The target is prefoldin subunit 5: MSQQQEEQKAIPLDKLTPQQLLQIKKQIEEEVQQLTQSLSQFRIANSKYEESKIILKKLDQTPKDNDLLVPITASLYVPGRLINPQSVMIDYGTGYFVERNTEQGSQFCDRKLQLLKESQDKLTNIINQKKQFMDKLNIELQKRVMQVQQIQQQMQQQKK

The starting design is a 65-residue minibinder: GPSSRPNYKKRAYILVGPGLLNEIEVTDRGARLILAVVRARARRPTPERPAYRRFLRLLEAALAQ

Predicted starting complex, target first:
Amino acid sequence: MSQQQEEQKAIPLDKLTPQQLLQIKKQIEEEVQQLTQSLSQFRIANSKYEESKIILKKLDQTPKDNDLLVPITASLYVPGRLINPQSVMIDYGTGYFVERNTEQGSQFCDRKLQLLKESQDKLTNIINQKKQFMDKLNIELQKRVMQVQQIQQQMQQQKK
Amino acid sequence: GPSSRPNYKKRAYILVGPGLLNEIEVTDRGARLILAVVRARARRPTPERPAYRRFLRLLEAALAQ
């Protein structure tokens, strides 16, 4: 967990050494990479809830006591029977399952998808803010390289 | 036909999505296979481990009845 991020907002870049600027840039690059990986995990969760909505539609069309082969792994199936395909147990919170119908199951998925979208939007905004700050770091670093080159040229000219 | 149907005596739950379960009936052998798979997945260091441990507790409670 990052420590509030206030340090990045309060530090003027022109007061830092080039070595400090490079260290901050490396830290920001690592943070962006970690946040992007988290964003990828949110997209995987989205895919799971979208697939669940498709499954709920199929369950809604399935008769009671329907025989099927139940996949418990990718290659292992057991014979089973769907007692009431239109009835699902939903975990709304910590450890409580509530019996609902398939439409309510789909609404639950939609709520989770909306929460995931909100989290993804916030995460994307944070990533964009850090990338904009990194652009400012790169501009300042380029300015420092140019300043060093100018000083070296002046020193060479003064020797001649 | 009906004469070829397995003896479905055990109730179990399958995951149809994250936090979504549907109730099924299976044979005694089917329930034991499901339990073995859930136990194996609950031991793996994966993001799914907490869900499999929760599912395992539900299965063990159902099988104890």
């Amino acid at each position: 967990m990052s420590q509030q991020q206030e340090e990045q907002k309060a530090i003027p870049l022109d007061k830092l050494t080039p070595q400090q600027l490079l260290q901050i840039k490396k830290q920001i690059e690592e943070e962006v990479q970690q946040l992007t990986q988290s964003l990828s995990q949110f997209r995987i969760a989205n895919s799971k809830y979208e697939e669940s909505k498709i499954i709920l539609k199929k369950l809604d069309q399935t008769p009671k006591d329907n025989d099927l082969l139940v996949p418990i792994t990718a290659s292992l199936y057991v014979p089973g029977r769907l007692i009431n395909p239109q009835s699902v147990m939903i975990d709304y919170g910590t450890g409580y399952f509530v019996e609902r119908n398939t439409e309510q199951g789909s609404q639950f998925c939609d709520r989770k998808l909306q929460l995931l979208k909100e989290s993804q939007d916030k995460l994307t905004n944070i990533i964009n803010q850090k990338k904009q700050f990194m652009d400012k770091l790169n501009i300042e670093l380029q300015k420092r390289v140019m300043q060093v080159q100018q000083i070296q040229q002046q020193m060479q000219q003064q020797k001649k | 036909g009906p004469s070829s149907r397995p003896n479905y005596k055990k109730r179990a739950y399958i995951l149809v999505g994250p936090g979504l379960l549907n109730e099924i009936e299976v044979t005694d052998r089917g329930a034991r296979l499901i339990l073995a798979v859930v136990r194996a997945r609950a031991r793996r260091p994966t993001p799914e481990r907490p869900a499999y441990r929760r599912f395992l507790r539900l299965l063990e409670a159902a099988l104890a009845q």

The binder's second strand pairs with the target's backbone at R81, I83 and M89. Its first helix lies against target I72, T73 and V78, and the loop between its strands reaches target K48 and Y49. Every structure and outcome described here comes from computational prediction, with nothing measured. Each trial mutates the best design so far, called the reference, and is compared with it.

## Trial 1: Two loops

Binder Y8 rests on target P79, G80 and R81, and binder P18 on target K48 and Y49. What does Y8->F/P18->F do?

It comes out level in the prediction, so the reference stays. Both phenylalanines keep those partners, and F18 gains a backbone hydrogen bond to target S52 while binder V16 loses its own. Neither the hydroxyl nor the proline appears essential.

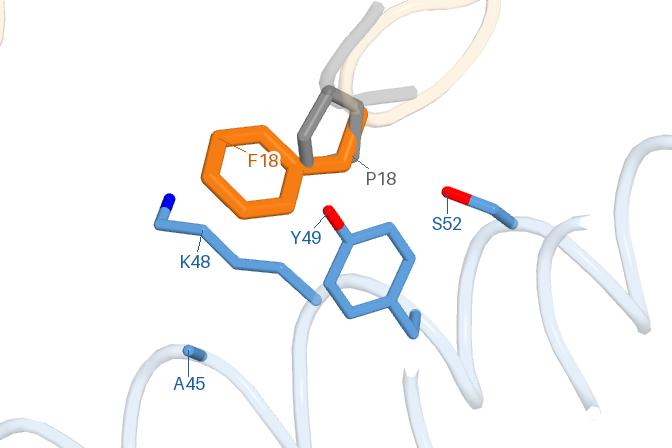
P18->F beside target K48, Y49 and S52, with the old side chain gray, the new one orange and target residues blue. Throughout, dashed lines are the polar contacts of just the one model drawn; a bond that most other predictions lack is treated as absent in the text.

## Trial 2: Positions 22 and 24

On the binder's second strand, N22 hydrogen-bonds to the backbone of target P85 and S87, while I24 nestles against target V70, R81 and L82. How does N22->D/I24->W fare?

The calculation disfavors it and finds no reliable pose. Aspartate cannot donate hydrogen bonds as asparagine does, and tryptophan is much bulkier than isoleucine, so either could be responsible.

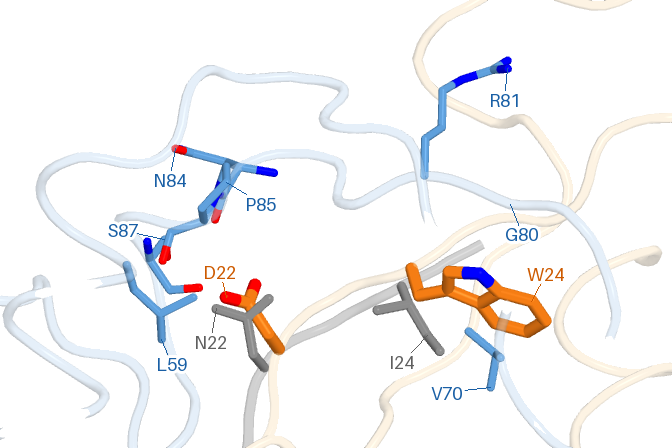
N22->D/I24->W near target V70, R81, P85 and S87.

## Trial 3: Position 24 alone

What if I24->W comes alone, changing only the side chain that meets target V70, R81 and L82?

This also comes out behind, again without a dependable pose. Tryptophan is enough to do harm, perhaps because its fused rings fit poorly beside the paired strands.

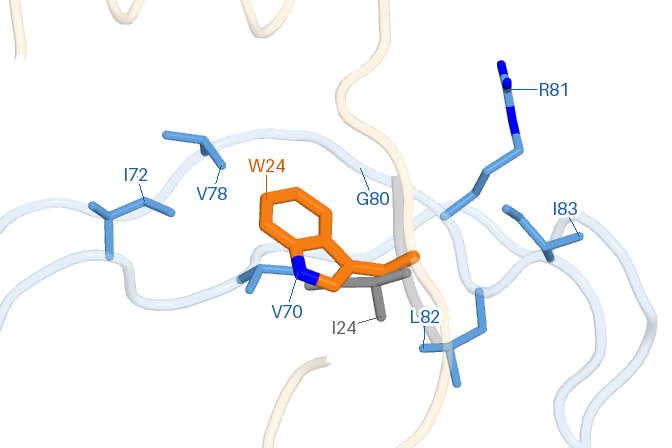
I24->W among target V70, R81 and L82.

## Trial 4: Positions 6 and 24

Binder P6, in a loop, has no consistent target partner, unlike I24 with its contacts to target V70, R81 and L82. Where does P6->L/I24->Y land?

It roughly ties with the reference and is not kept. The pose shifts, L6 grazes target T73, and Y24 retains only V70 of those partners. The interface may be able to adjust to a single ring more easily than to tryptophan.

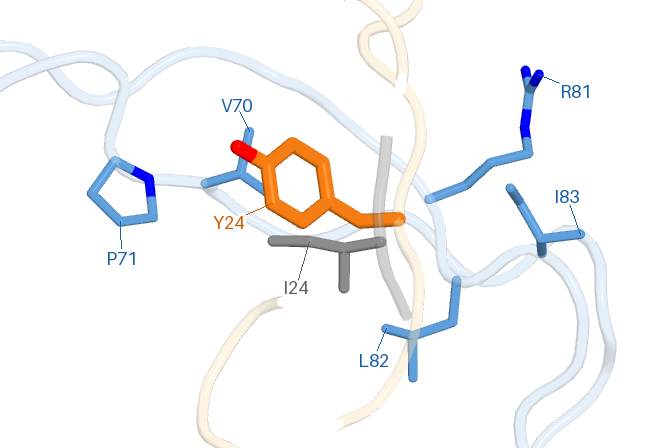
I24->Y with target V70, P71, R81 and L82.

## Trial 5: Around target R81

Binder Y8 lies on target P79, G80 and R81. E25, on the binder's second strand, has a backbone hydrogen bond and a salt bridge to R81 and touches target I83. What follows from Y8->E/E25->Q?

The pair falls behind in the prediction, and its placement is uncertain. Losing the aromatic ring, the salt bridge or both could explain this.

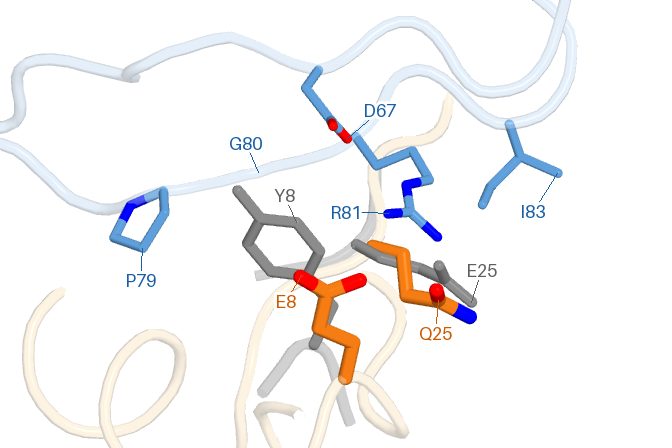
Y8->E/E25->Q around target P79, G80, R81 and I83.

## Trial 6: Position 21

Binder L21, on the second strand, pairs its backbone with target M89 and leans on target F97. Does L21->Y suit this spot?

Tyrosine is disfavored by the calculation, which settles on no clear pose. Its size or its polar hydroxyl might be awkward on this nonpolar patch, and this trial cannot separate the two.

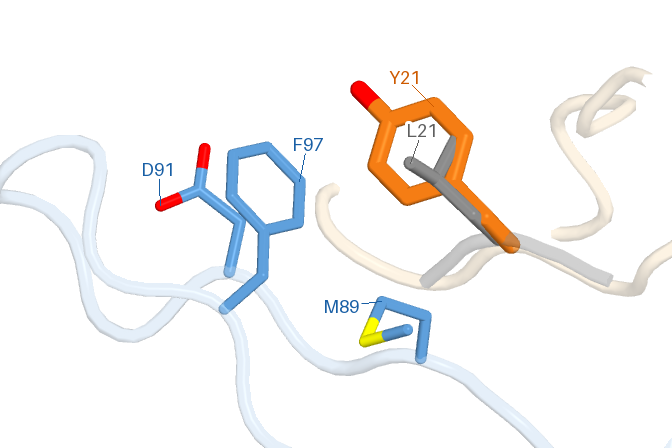
L21->Y beside target M89, D91 and F97.

## Trial 7: Position 13

Y13, on the binder's first strand, only brushes target M89. Does Y13->L matter?

The prediction hardly moves, and the reference stands. L13 makes no consistent target contact, and binder V16 loses its hydrogen bond to target S52. The ring seems to contribute little here.

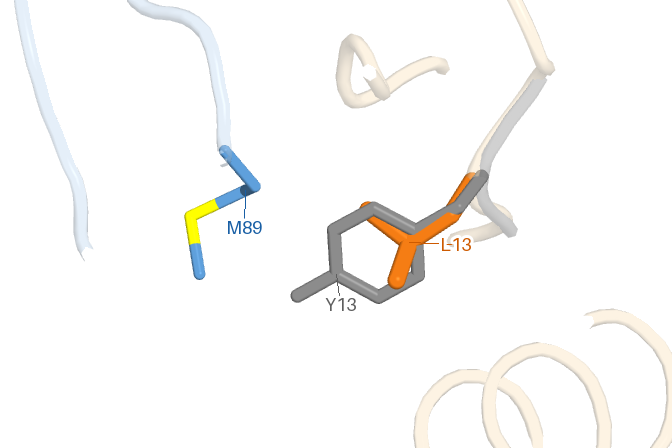
Y13->L near target M89.

## Trial 8: Positions 11 and 25

R11, on the binder's first strand, grazes target I83, while binder E25 touches I83 and holds target R81 by backbone and charge. How is R11->W/E25->Y received?

It comes out behind, with no trustworthy pose. Two large rings may crowd each other near I83, though the loss of either original side chain could also matter.

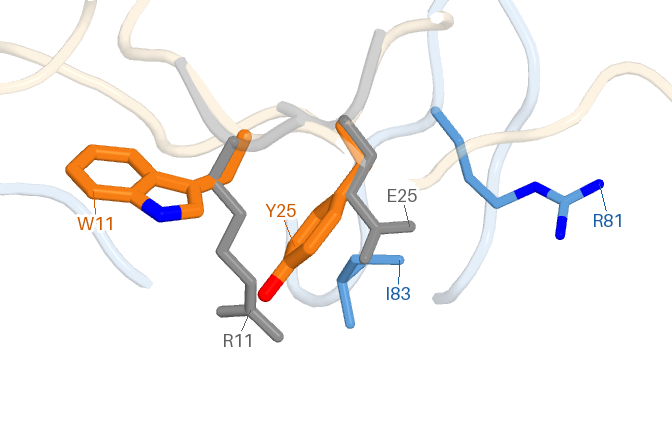
R11->W/E25->Y with target R81 and I83.

## Trial 9: Positions 25 and 26

Next to binder E25, the partner of target R81 and I83, binder V26 lightly touches target V78, P79 and G80. What happens with E25->L/V26->M?

The result is about even, and neither mutation is kept. L25 loses the salt bridge but preserves the backbone bond and the I83 contact, while M26 settles against V78. The salt bridge looks dispensable, unless methionine is compensating.

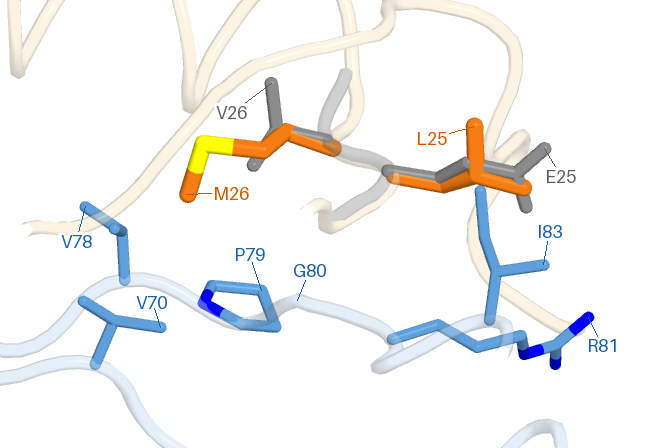
E25->L/V26->M beside target V78, R81 and I83.

## Trial 10: Position 11 alone

Binder R11 makes just a glancing contact with target I83. What does removing its side chain through R11->G do?

The calculation disfavors glycine and cannot place the binder reliably. So faint a contact does not explain this, but glycine's flexibility may destabilize the strand.

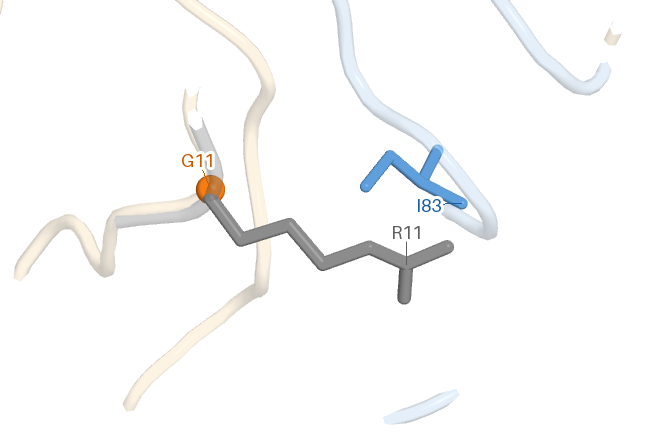
R11->G near target I83.

## Trial 11: Positions 8 and 23

Binder Y8 covers target P79, G80 and R81. E23, on the binder's second strand, sits against target I83 and bonds to its backbone. How does Y8->F/E23->L compare?

It comes out ahead in the prediction and becomes the reference. Both residues keep the same contacts. Leucine plausibly suits nonpolar I83 better than glutamate does, but neither mutation is tested alone, so the credit belongs to the pair.

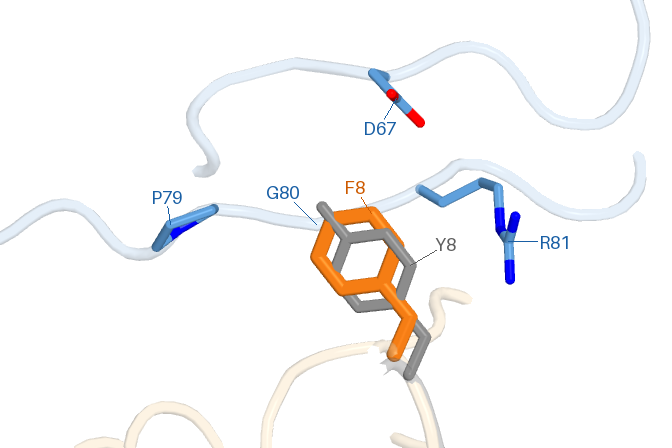
Y8->F against target P79, G80 and R81.

## Trial 12: Position 34

In the new reference, I34 on the binder's first helix presses against target I72. What is the effect of I34->A?

The design falls far behind in the prediction and has no reliable pose. Alanine is probably too short to maintain the hydrophobic packing between this helix and the target.

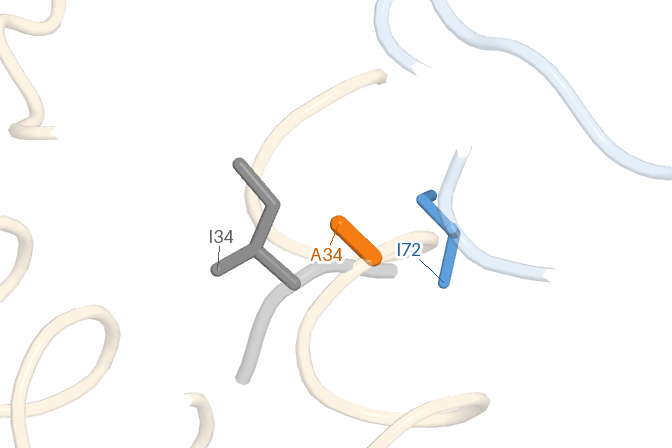
I34->A facing target I72.

## Trial 13: Position 27

Binder T27, in the loop after the second strand, just reaches target P79. What does the larger side chain of T27->W bring?

It is strongly disfavored by the calculation, leaving the binder's position unresolved. The old contact offers little explanation. Tryptophan may clash, or threonine may help shape the turn into the helix.

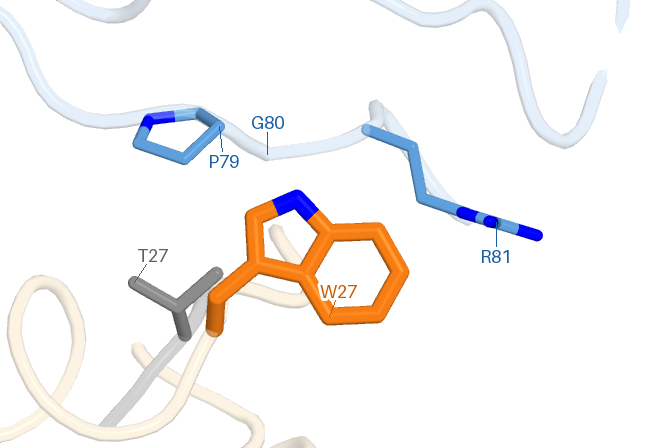
T27->W near target P79, G80 and R81.

## Trial 14: The second helix

Binder E48 touches target K48 and forms a salt bridge with it, whereas binder Y52 has no regular target partner. Does E48->D/Y52->S shift the balance?

The two designs finish about level, so the reference is unchanged. The salt bridge disappears, D48 skims target T73, and binder S52 skims target I55. This charge pair seems to carry little weight.

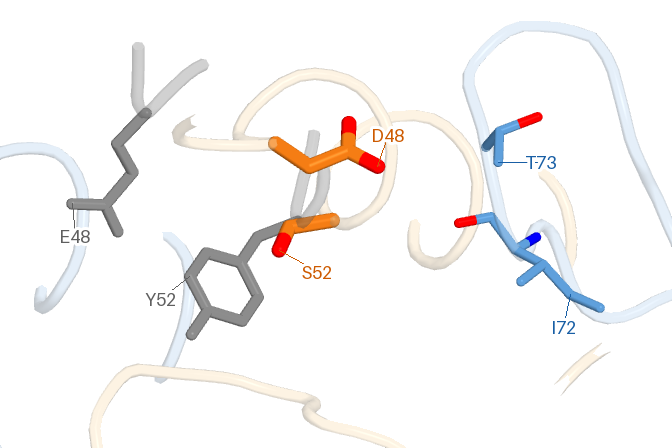
E48->D/Y52->S near target I72 and T73, with the old binder laid onto the new pose.

## Trial 15: Position 21 again

Binder L21 now touches both target M89 and F97, alongside its backbone bond to M89. What comes of L21->F?

The calculation favors it by a wide margin, making this the new reference. F21 keeps those contacts, and binder R54 gains contacts with target D91 and G93, although binder I24 loses target V70. The ring probably fills the nonpolar patch more fully than leucine. Tyrosine's setback, though on an earlier reference, now points to its hydroxyl more than its size.

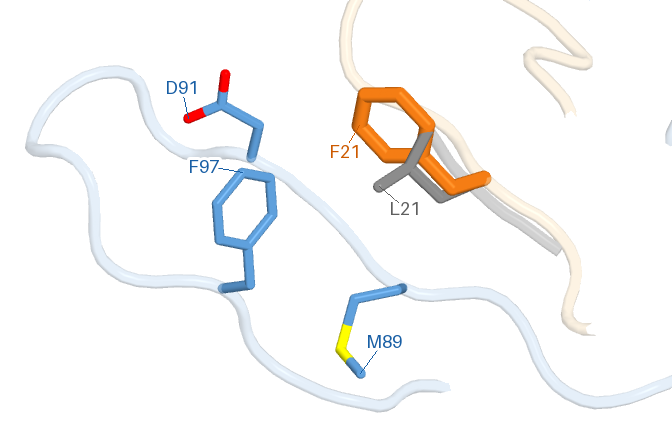
L21->F beside target M89, D91 and F97.

## Trial 16: Positions 23 and 37

Binder L23 rests on target I83, and V37, in the binder's first helix, on target I72 and T73. How does L23->K/V37->L turn out?

It comes out far behind in the prediction. K23 only brushes target R81, L82, I83 and M89, L37 keeps I72 but not T73, and binder F21 loses its packing against M89. A charge beside I83 may be unwelcome, consistent with trial 11, but the larger residue at 37 could also displace the helix.

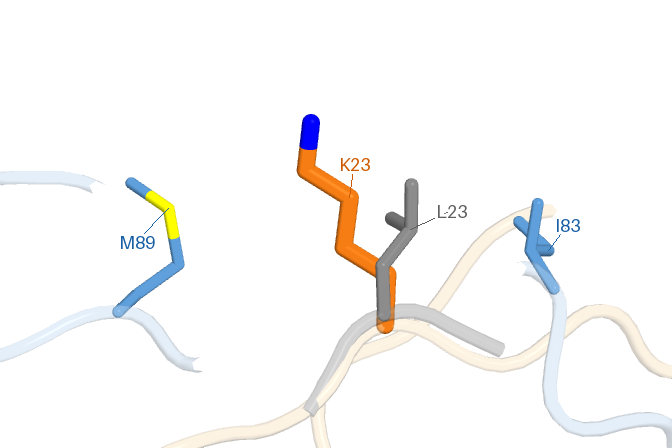
L23->K with target I83 and M89.

## What this target wants

The best design is that of trial 15, which carries Y8->F/L21->F/E23->L and comes out far ahead of the start, with a confidently predicted interface: GPSSRPNFKKRAYILVGPGLFNLIEVTDRGARLILAVVRARARRPTPERPAYRRFLRLLEAALAQ

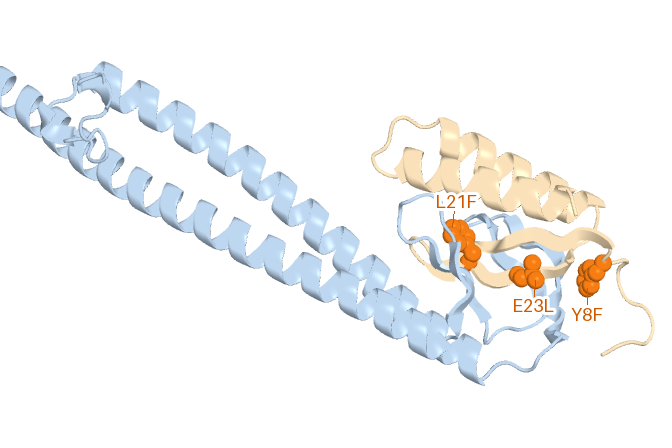
The final complex, with the target pale blue, the binder pale orange and side chains that differ from the start as orange spheres.

The predictions favor a binder that pairs its backbone with the target's, through G19, F21 and E25, and surrounds that pairing with nonpolar side chains. The clearest preference is phenylalanine at binder position 21, against target M89 and F97. Leucine at 23 and phenylalanine at 8 are favored together. Binder I24 and I34 supply further aliphatic packing, and N22 hydrogen-bonds to the target's backbone, though its role is never isolated. The salt bridges from binder positions 25 and 48 appear more negotiable.

In the binder, the predictions argue against tyrosine at 21, tryptophan at 24 or 27, glycine at 11 and alanine at 34, and, less certainly, against a charged residue at 23.